# Mutating a nanobody against a DUF1292 domain-containing protein

The target, a DUF1292 domain-containing protein from Paenibacillaceae: MEDHAHALKRISVLKEAYGNEVLLVDENGAEQPFALKAEFSLGSRCYAALQSPSMRKEDEVEMFLIVMGADGTPQLETIEGDEEWEAASEAYDELLFAENV

The starting nanobody: ELQLVESGGGLVQAGGSLTVSCAASGFTFSSYDTGWSRQAPGKERELVAAIDTDGSTYYADTVKGRFTISRDNAKNTLYLQMNSLKPEDTAMYYCAKYNTRSGVTLGYWGQGTQVTVSG

Predicted complex (target, then binder):
Amino acid sequence: MEDHAHALKRISVLKEAYGNEVLLVDENGAEQPFALKAEFSLGSRCYAALQSPSMRKEDEVEMFLIVMGADGTPQLETIEGDEEWEAASEAYDELLFAENV
Amino acid sequence: ELQLVESGGGLVQAGGSLTVSCAASGFTFSSYDTGWSRQAPGKERELVAAIDTDGSTYYADTVKGRFTISRDNAKNTLYLQMNSLKPEDTAMYYCAKYNTRSGVTLGYWGQGTQVTVSG
Repeated sequence: MEDHAHALKRISVLKEAYGNEVLLVDENGAEQPFALKAEFSLGSRCYAALQSPSMRKEDEVEMFLIVMGADGTPQLETIEGDEEWEAASEAYDELLFAENV
Repeated sequence: ELQLVESGGGLVQAGGSLTVSCAASGFTFSSYDTGWSRQAPGKERELVAAIDTDGSTYYADTVKGRFTISRDNAKNTLYLQMNSLKPEDTAMYYCAKYNTRSGVTLGYWGQGTQVTVSG
């Protein structure tokens, strides 16, 4: 479980601020709701797994980094590193198996 | 706690007018772009009008010339004045706050207010 320095922990930052869905806006201004599938911290950084309706058919999610704005409202960023993205994805998979707790 | 509470929706005849309002709290209202989005049955949610922090406005082509967005930063309130309403304007109207960071634009919306245009 926590065999090294990182601790996987469920959080509710986006849910408390935005509820069960978040709206992402593309470069054309189109707004699409994404289901908030999970949010968690892994060590000192926080992540969200989001799912659009089209991702649901393949049971896929997109991983994002959660950061806090200057006024305390949460924001999202892309995860730039492949290793970080994979670690966040593995943590999400771990949460899925532990969701009965 | 972040809140956007829309009001002022209702049933209106085609050609009529309606103003919807949005009370905002839990964030620094003047520091974010805000706007109105709508979702009609069976349609994707679409941005209708927006106003940036400098007061510049944007309107979807379908509402340009008929709708006017405005905001009052002292009252933390966003407005949408809708004139010359058409049945196609029937939708749930949502007040929205937008955060853009590193190419990701996160929108937050309230619960919405229903506008129904009969004609």

The site spans target strand residues V22 to V25, E31, F64, V67, T73 and Q75 to E77, together with A17 and Y18 on a helix and D71, T78 and E80 in loops. The nanobody's CDR3 covers most of it, pairing backbone to backbone with target L23 and V25, while CDR1 meets target D71 and T73.

The structures are predictions, and every change in binding is a computer's assessment of them rather than a measurement. Numbering runs sequentially along each chain, not by an antibody scheme. All mutations are in the binder, and each mutant is built on and compared with the reference, the best design so far.

## CDR3 along the target's strands

Is the G107S mutant going to bind the target worse? Yes, the prediction is worse. Binder G107 makes a backbone hydrogen bond with target L23. With serine there, the complex cannot be modelled reliably, so the contacts offer no explanation. The starting design remains the reference.

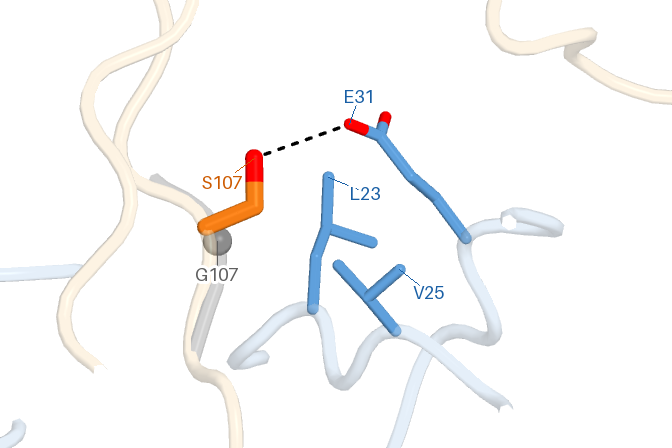
G107S beside target L23, V25 and E31, with the old side chain gray, the new one orange and target residues blue. Each close-up shows one of several predicted models, with close polar atoms joined by dashes; only those that persist from model to model count as bonds in the text.

Does S102K qualify if the budget covers only mutants that improve binding? It does: predicted binding goes up. Serine rests against target E77. Lysine keeps that contact and adds a salt bridge to E77 and a backbone hydrogen bond to target T78, so a positive charge plausibly suits this acidic patch. Nearby, binder R101 gains a hydrogen bond to target Q75, while binder N99 loses one to target Y18. This mutant becomes the reference.

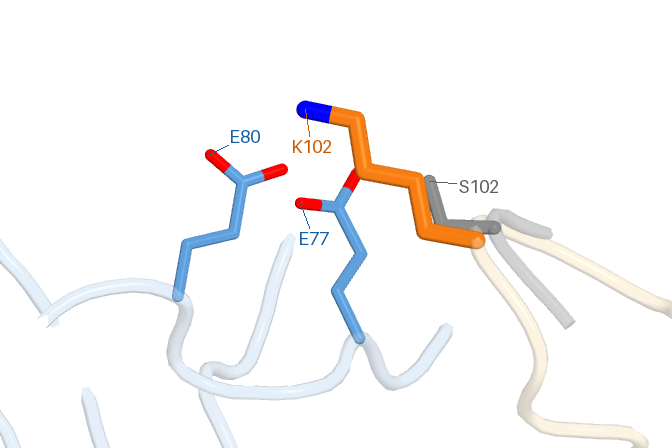
S102K with target E77 and E80.

Assume L106M is introduced. Is binding predicted to drop? No, it is predicted to stay level. Leucine sits against target Y18, V22 and L76, and methionine covers these and also reaches Q75. Either flexible hydrophobic chain seems to serve, and the reference keeps leucine.

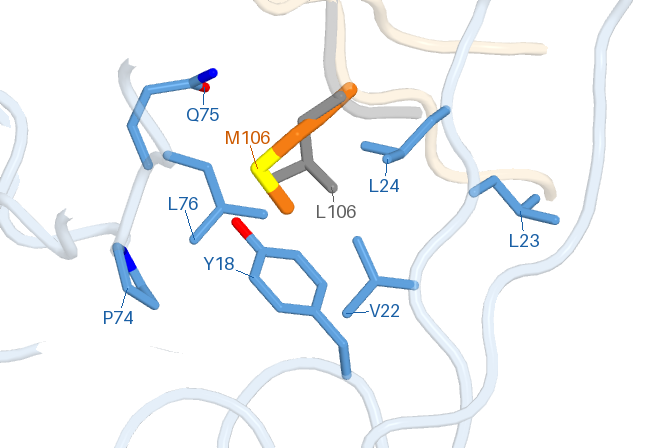
L106M among target Y18, V22, Q75 and L76.

Would you expect V104M to destabilise the complex? Yes, it is predicted to be less stable. Valine touches target F64, L76, E77 and T78, whereas methionine retains only F64 and L76. CDR1 also loses hydrogen bonds to target D71 and T73. A compact, branched side chain may fit this spot better, and valine stays.

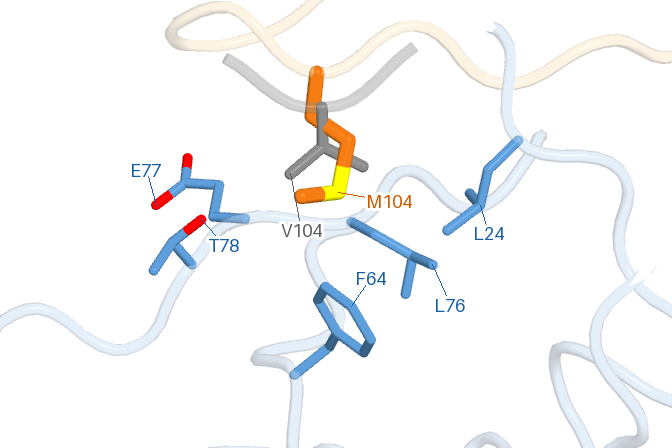
V104M with target F64, L76, E77 and T78.

Is R101S+K102G+V104I+G107A going to bind worse? Yes, it is modelled as weaker. The salt bridges from binder R101 and K102 to target E77 disappear, although S101 hydrogen-bonds to it. Isoleucine adds contact with target L24, and alanine leans on target L23. Losing the positive charges is a plausible cause, but no mutation is isolated here. The reference is unchanged.

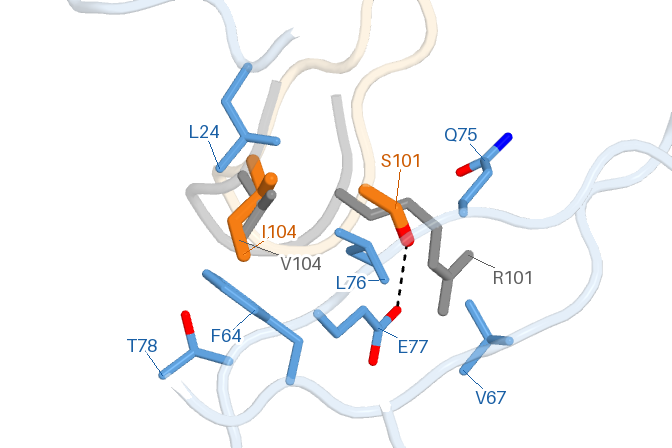
V104I and R101S with target L24, F64, Q75 and E77.

Does T105G earn a place among mutants that improve binding? It doesn't: predicted binding falls sharply. Glycine preserves the backbone hydrogen bond with target V25 but loses threonine's side-chain contact with it. That loss, perhaps with a floppier CDR3 backbone, may explain the cost. Threonine is retained.

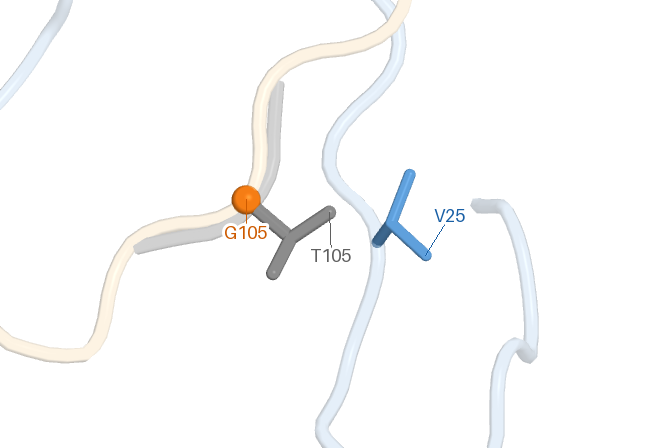
T105G beside target V25.

## The ends of CDR3 and the neighbouring loops

Suppose Y32I+V104I+L106F+G107S is introduced. Is binding predicted to drop? Yes, and by a lot. In CDR1, isoleucine cannot make tyrosine's hydrogen bonds to target D71 and T73. Binder I104 keeps valine's contacts, F106 additionally reaches target L24 and Q75, and S107 hydrogen-bonds to target E31 in place of framework S37. The lost CDR1 bonds or the bulky ring at 106 could be responsible, but the effects cannot be separated, and the mutant is set aside.

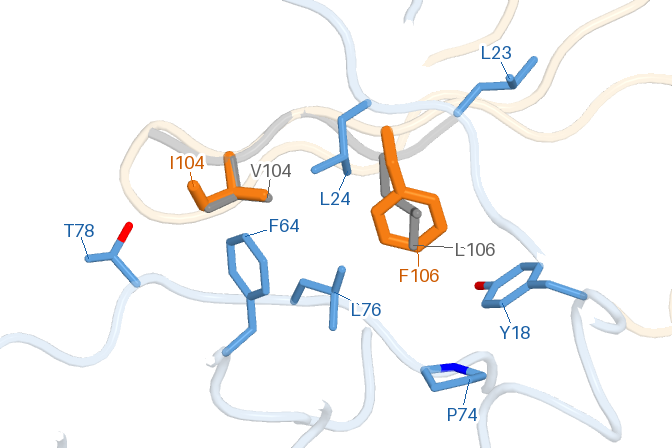
L106F and V104I with target Y18, L24, F64 and L76.

Would you expect K97L+L106M+G107S+Y108F to destabilise the complex? No, it is predicted to be stabilised. Binder K97 only grazes target Y18 and T73, and leucine there has no lasting contact. M106 extends leucine's reach to target L24 and Q75, while F108 stays against target Y18. S107 keeps the backbone bond with target L23 and hydrogen-bonds to target E31, as binder S37 and Y98 cease to.

On their own, in earlier designs, L106M is neutral and G107S unfavourable, so the gain may depend on the combination or on the other mutations. All four pass into the new reference.

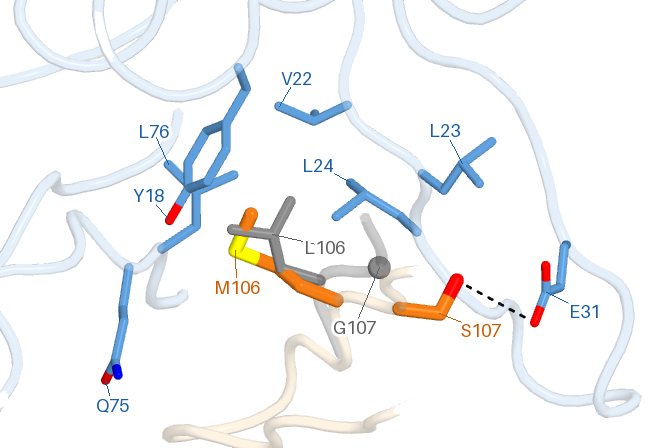
L106M and G107S with target Y18, L23, L24, E31 and Q75.

Is S56D going to bind worse? No, about equally in the prediction. This CDR2 position has no persistent contact with the target as either serine or aspartate, which probably explains why the added charge matters little. Serine stays.

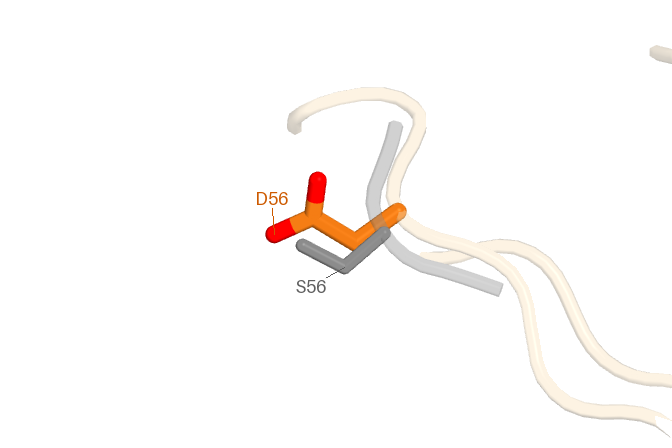
S56D, with no target residue near enough to draw.

With room in the budget only for improvements, does T28Y+N99H+R101Q+T105I qualify? It doesn't: computed binding goes down. Glutamine at 101 trades the salt bridge with target E77 for a neutral hydrogen bond, and Y28 in CDR1 loses the backbone bond to target D71. Binder H99 gains a hydrogen bond to target Q75, and I105 preserves the contacts with target V25. The lost charge is again a suspect, though untested on its own here. None of these mutations is kept.

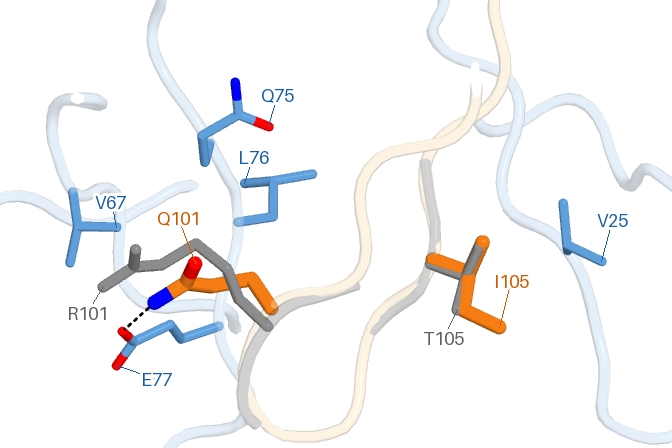
R101Q and T105I with target V25, V67, L76 and E77.

## CDR3 side chains facing target V25 and Y18

Assume Y98A is made. Is binding predicted to drop? No, it is expected to hold steady. Alanine gives up the ring's contact with target V25, while binder L2, F27 and Y32 pick up contacts with target A17, Y18 and Q75, respectively. Either these compensate or the ring contributes little. The reference keeps tyrosine.

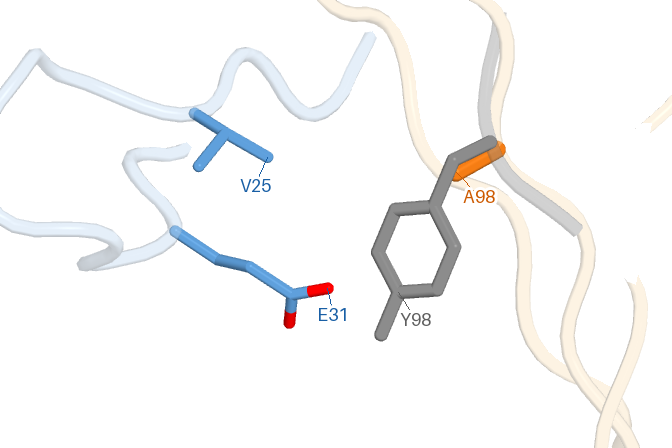
Y98A with target V25 and E31.

Would you expect the reversion F108Y to destabilise the complex? No, modelled stability stays about the same. Both rings lie against target Y18, and tyrosine adds a hydrogen bond to it. That bond may merely replace one with water, leaving no net benefit. Phenylalanine remains.

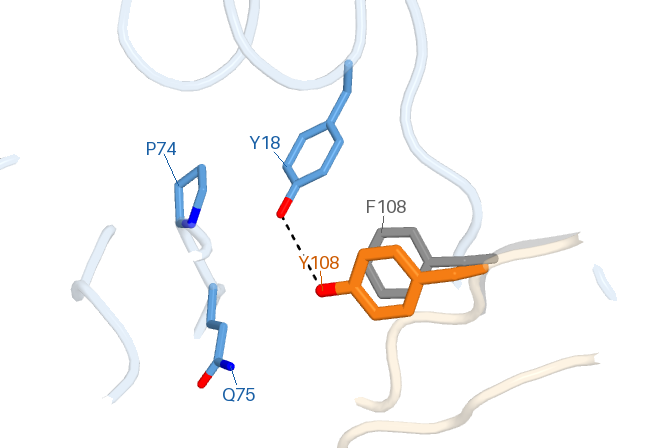
F108Y with target Y18, P74 and Q75.

Will N99Y bind the target worse? No, it is predicted to bind about as well. Tyrosine keeps asparagine's contact with target Q75 and both touches and hydrogen-bonds to target Y18. The contacts do not reveal why these additions bring no gain, and asparagine stays.

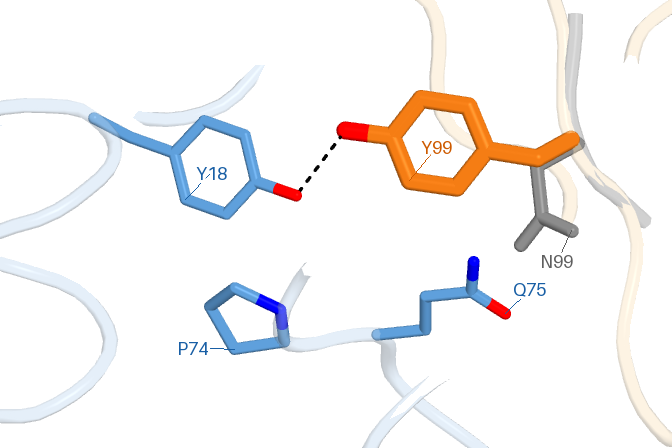
N99Y with target Y18, P74 and Q75.

## CDR1 near target D71 and T73

If only stronger binders make the cut, does T28N? It doesn't: predicted binding is flat. Both residues rest on target D71 and hydrogen-bond to it through the backbone, an interaction that either small polar residue can apparently support. Threonine is kept.

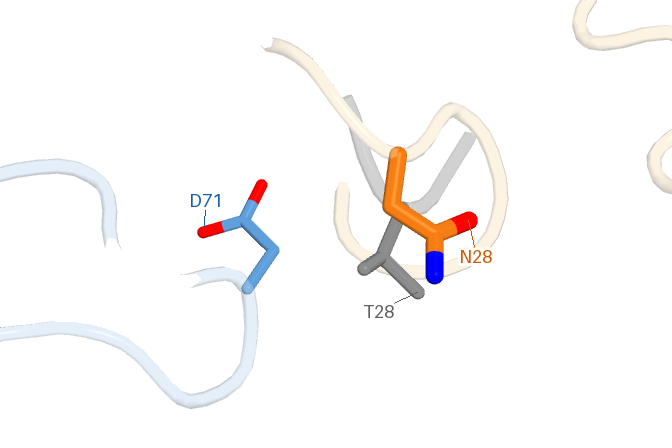
T28N beside target D71.

Suppose F29L is introduced. Is binding predicted to drop? No, it is predicted to rise. Neither side chain holds a contact with the target, but binder L2, F27 and Y32 gain contacts with target A17, T73 and D71, respectively. The effect looks indirect, with the smaller residue perhaps letting CDR1 settle closer. This mutant becomes the reference.

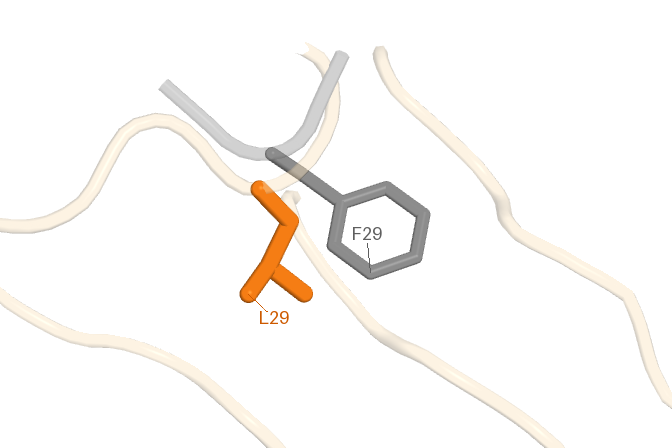
F29L, with no target residue near enough to draw.

## CDR3 from target E77 to E31

Would you expect R101Y to destabilise the complex? Yes, it is predicted to be far less stable. Tyrosine touches target V67, Q75 and E77 as arginine does, but cannot form the salt bridge with E77. Some contacts elsewhere also go, including binder Y32's hydrogen bond to target Q75. This single mutation suggests that covering the surface cannot substitute for the charge. Arginine stays.

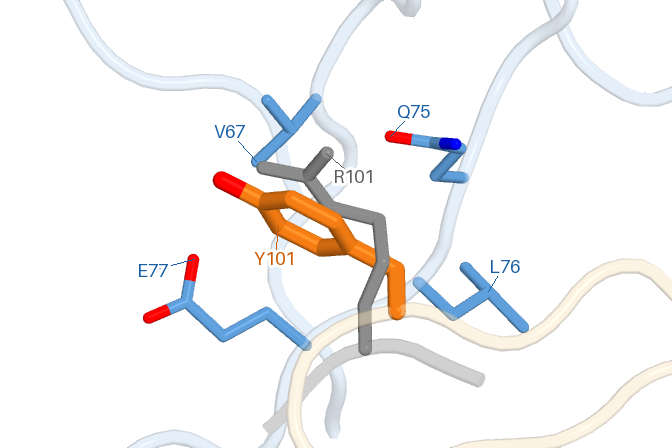
R101Y with target V67, Q75, L76 and E77.

Is N99S+K102S+M106L+S107V going to bind worse? Yes, far worse in the prediction. Binder S99 loses the hydrogen bond that asparagine makes to target Q75 in this reference, S102 loses contact with target E77, and L106 no longer reaches target Q75 or L76. V107 places a nonpolar group against target E31, where serine offers a hydrogen bond. The backbone bonds survive, which points to the side-chain losses without singling one out. The reference stands.

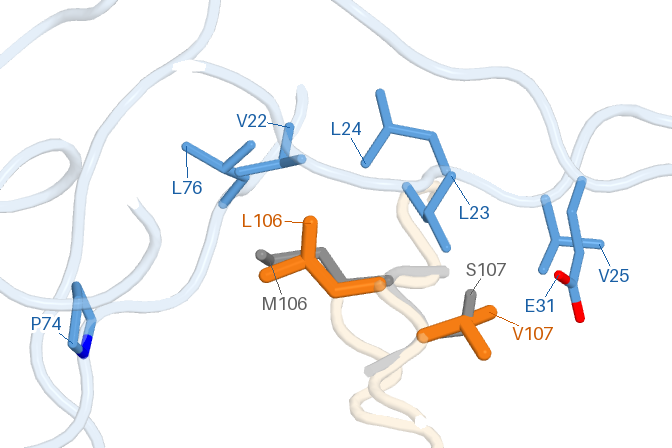
M106L and S107V with target V22, L23, L24, E31 and L76.

## The whole interface

The best design carries F29L+K97L+S102K+L106M+G107S+Y108F. It is predicted to bind far better than the start, and its interface is modelled with confidence.

Its sequence: ELQLVESGGGLVQAGGSLTVSCAASGFTLSSYDTGWSRQAPGKERELVAAIDTDGSTYYADTVKGRFTISRDNAKNTLYLQMNSLKPEDTAMYYCALYNTRKGVTMSFWGQGTQVTVSG

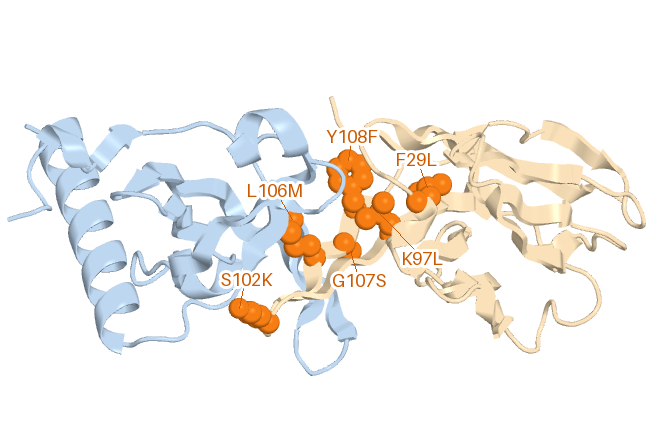
The final complex, with the target pale blue, the binder pale orange and side chains that differ from the start as orange spheres.

What does this target want from a binder? The predictions favor a CDR3 that pairs its backbone with target L23, V25 and T78 and covers the hydrophobic surface alongside. That means a compact valine at binder 104 against target F64 and L76, a side chain such as threonine at 105 against target V25, methionine or leucine at 106, and an aromatic ring at 108 against target Y18.

Around this core, they favor arginine at binder 101 and lysine at 102 beside target E77, though only arginine retains its salt bridge in the final model. Binder Y32 supplies hydrogen bonds to target D71, T73 and Q75, and leucine at 29 appears to help indirectly. Serine at 107 can bond to target E31, but features in a gain only alongside K97L+L106M+Y108F.

The predictions argue against a neutral residue at binder 101, methionine at 104 and glycine at 105. Extra hydrogen bonds to target Y18 bring no computed advantage.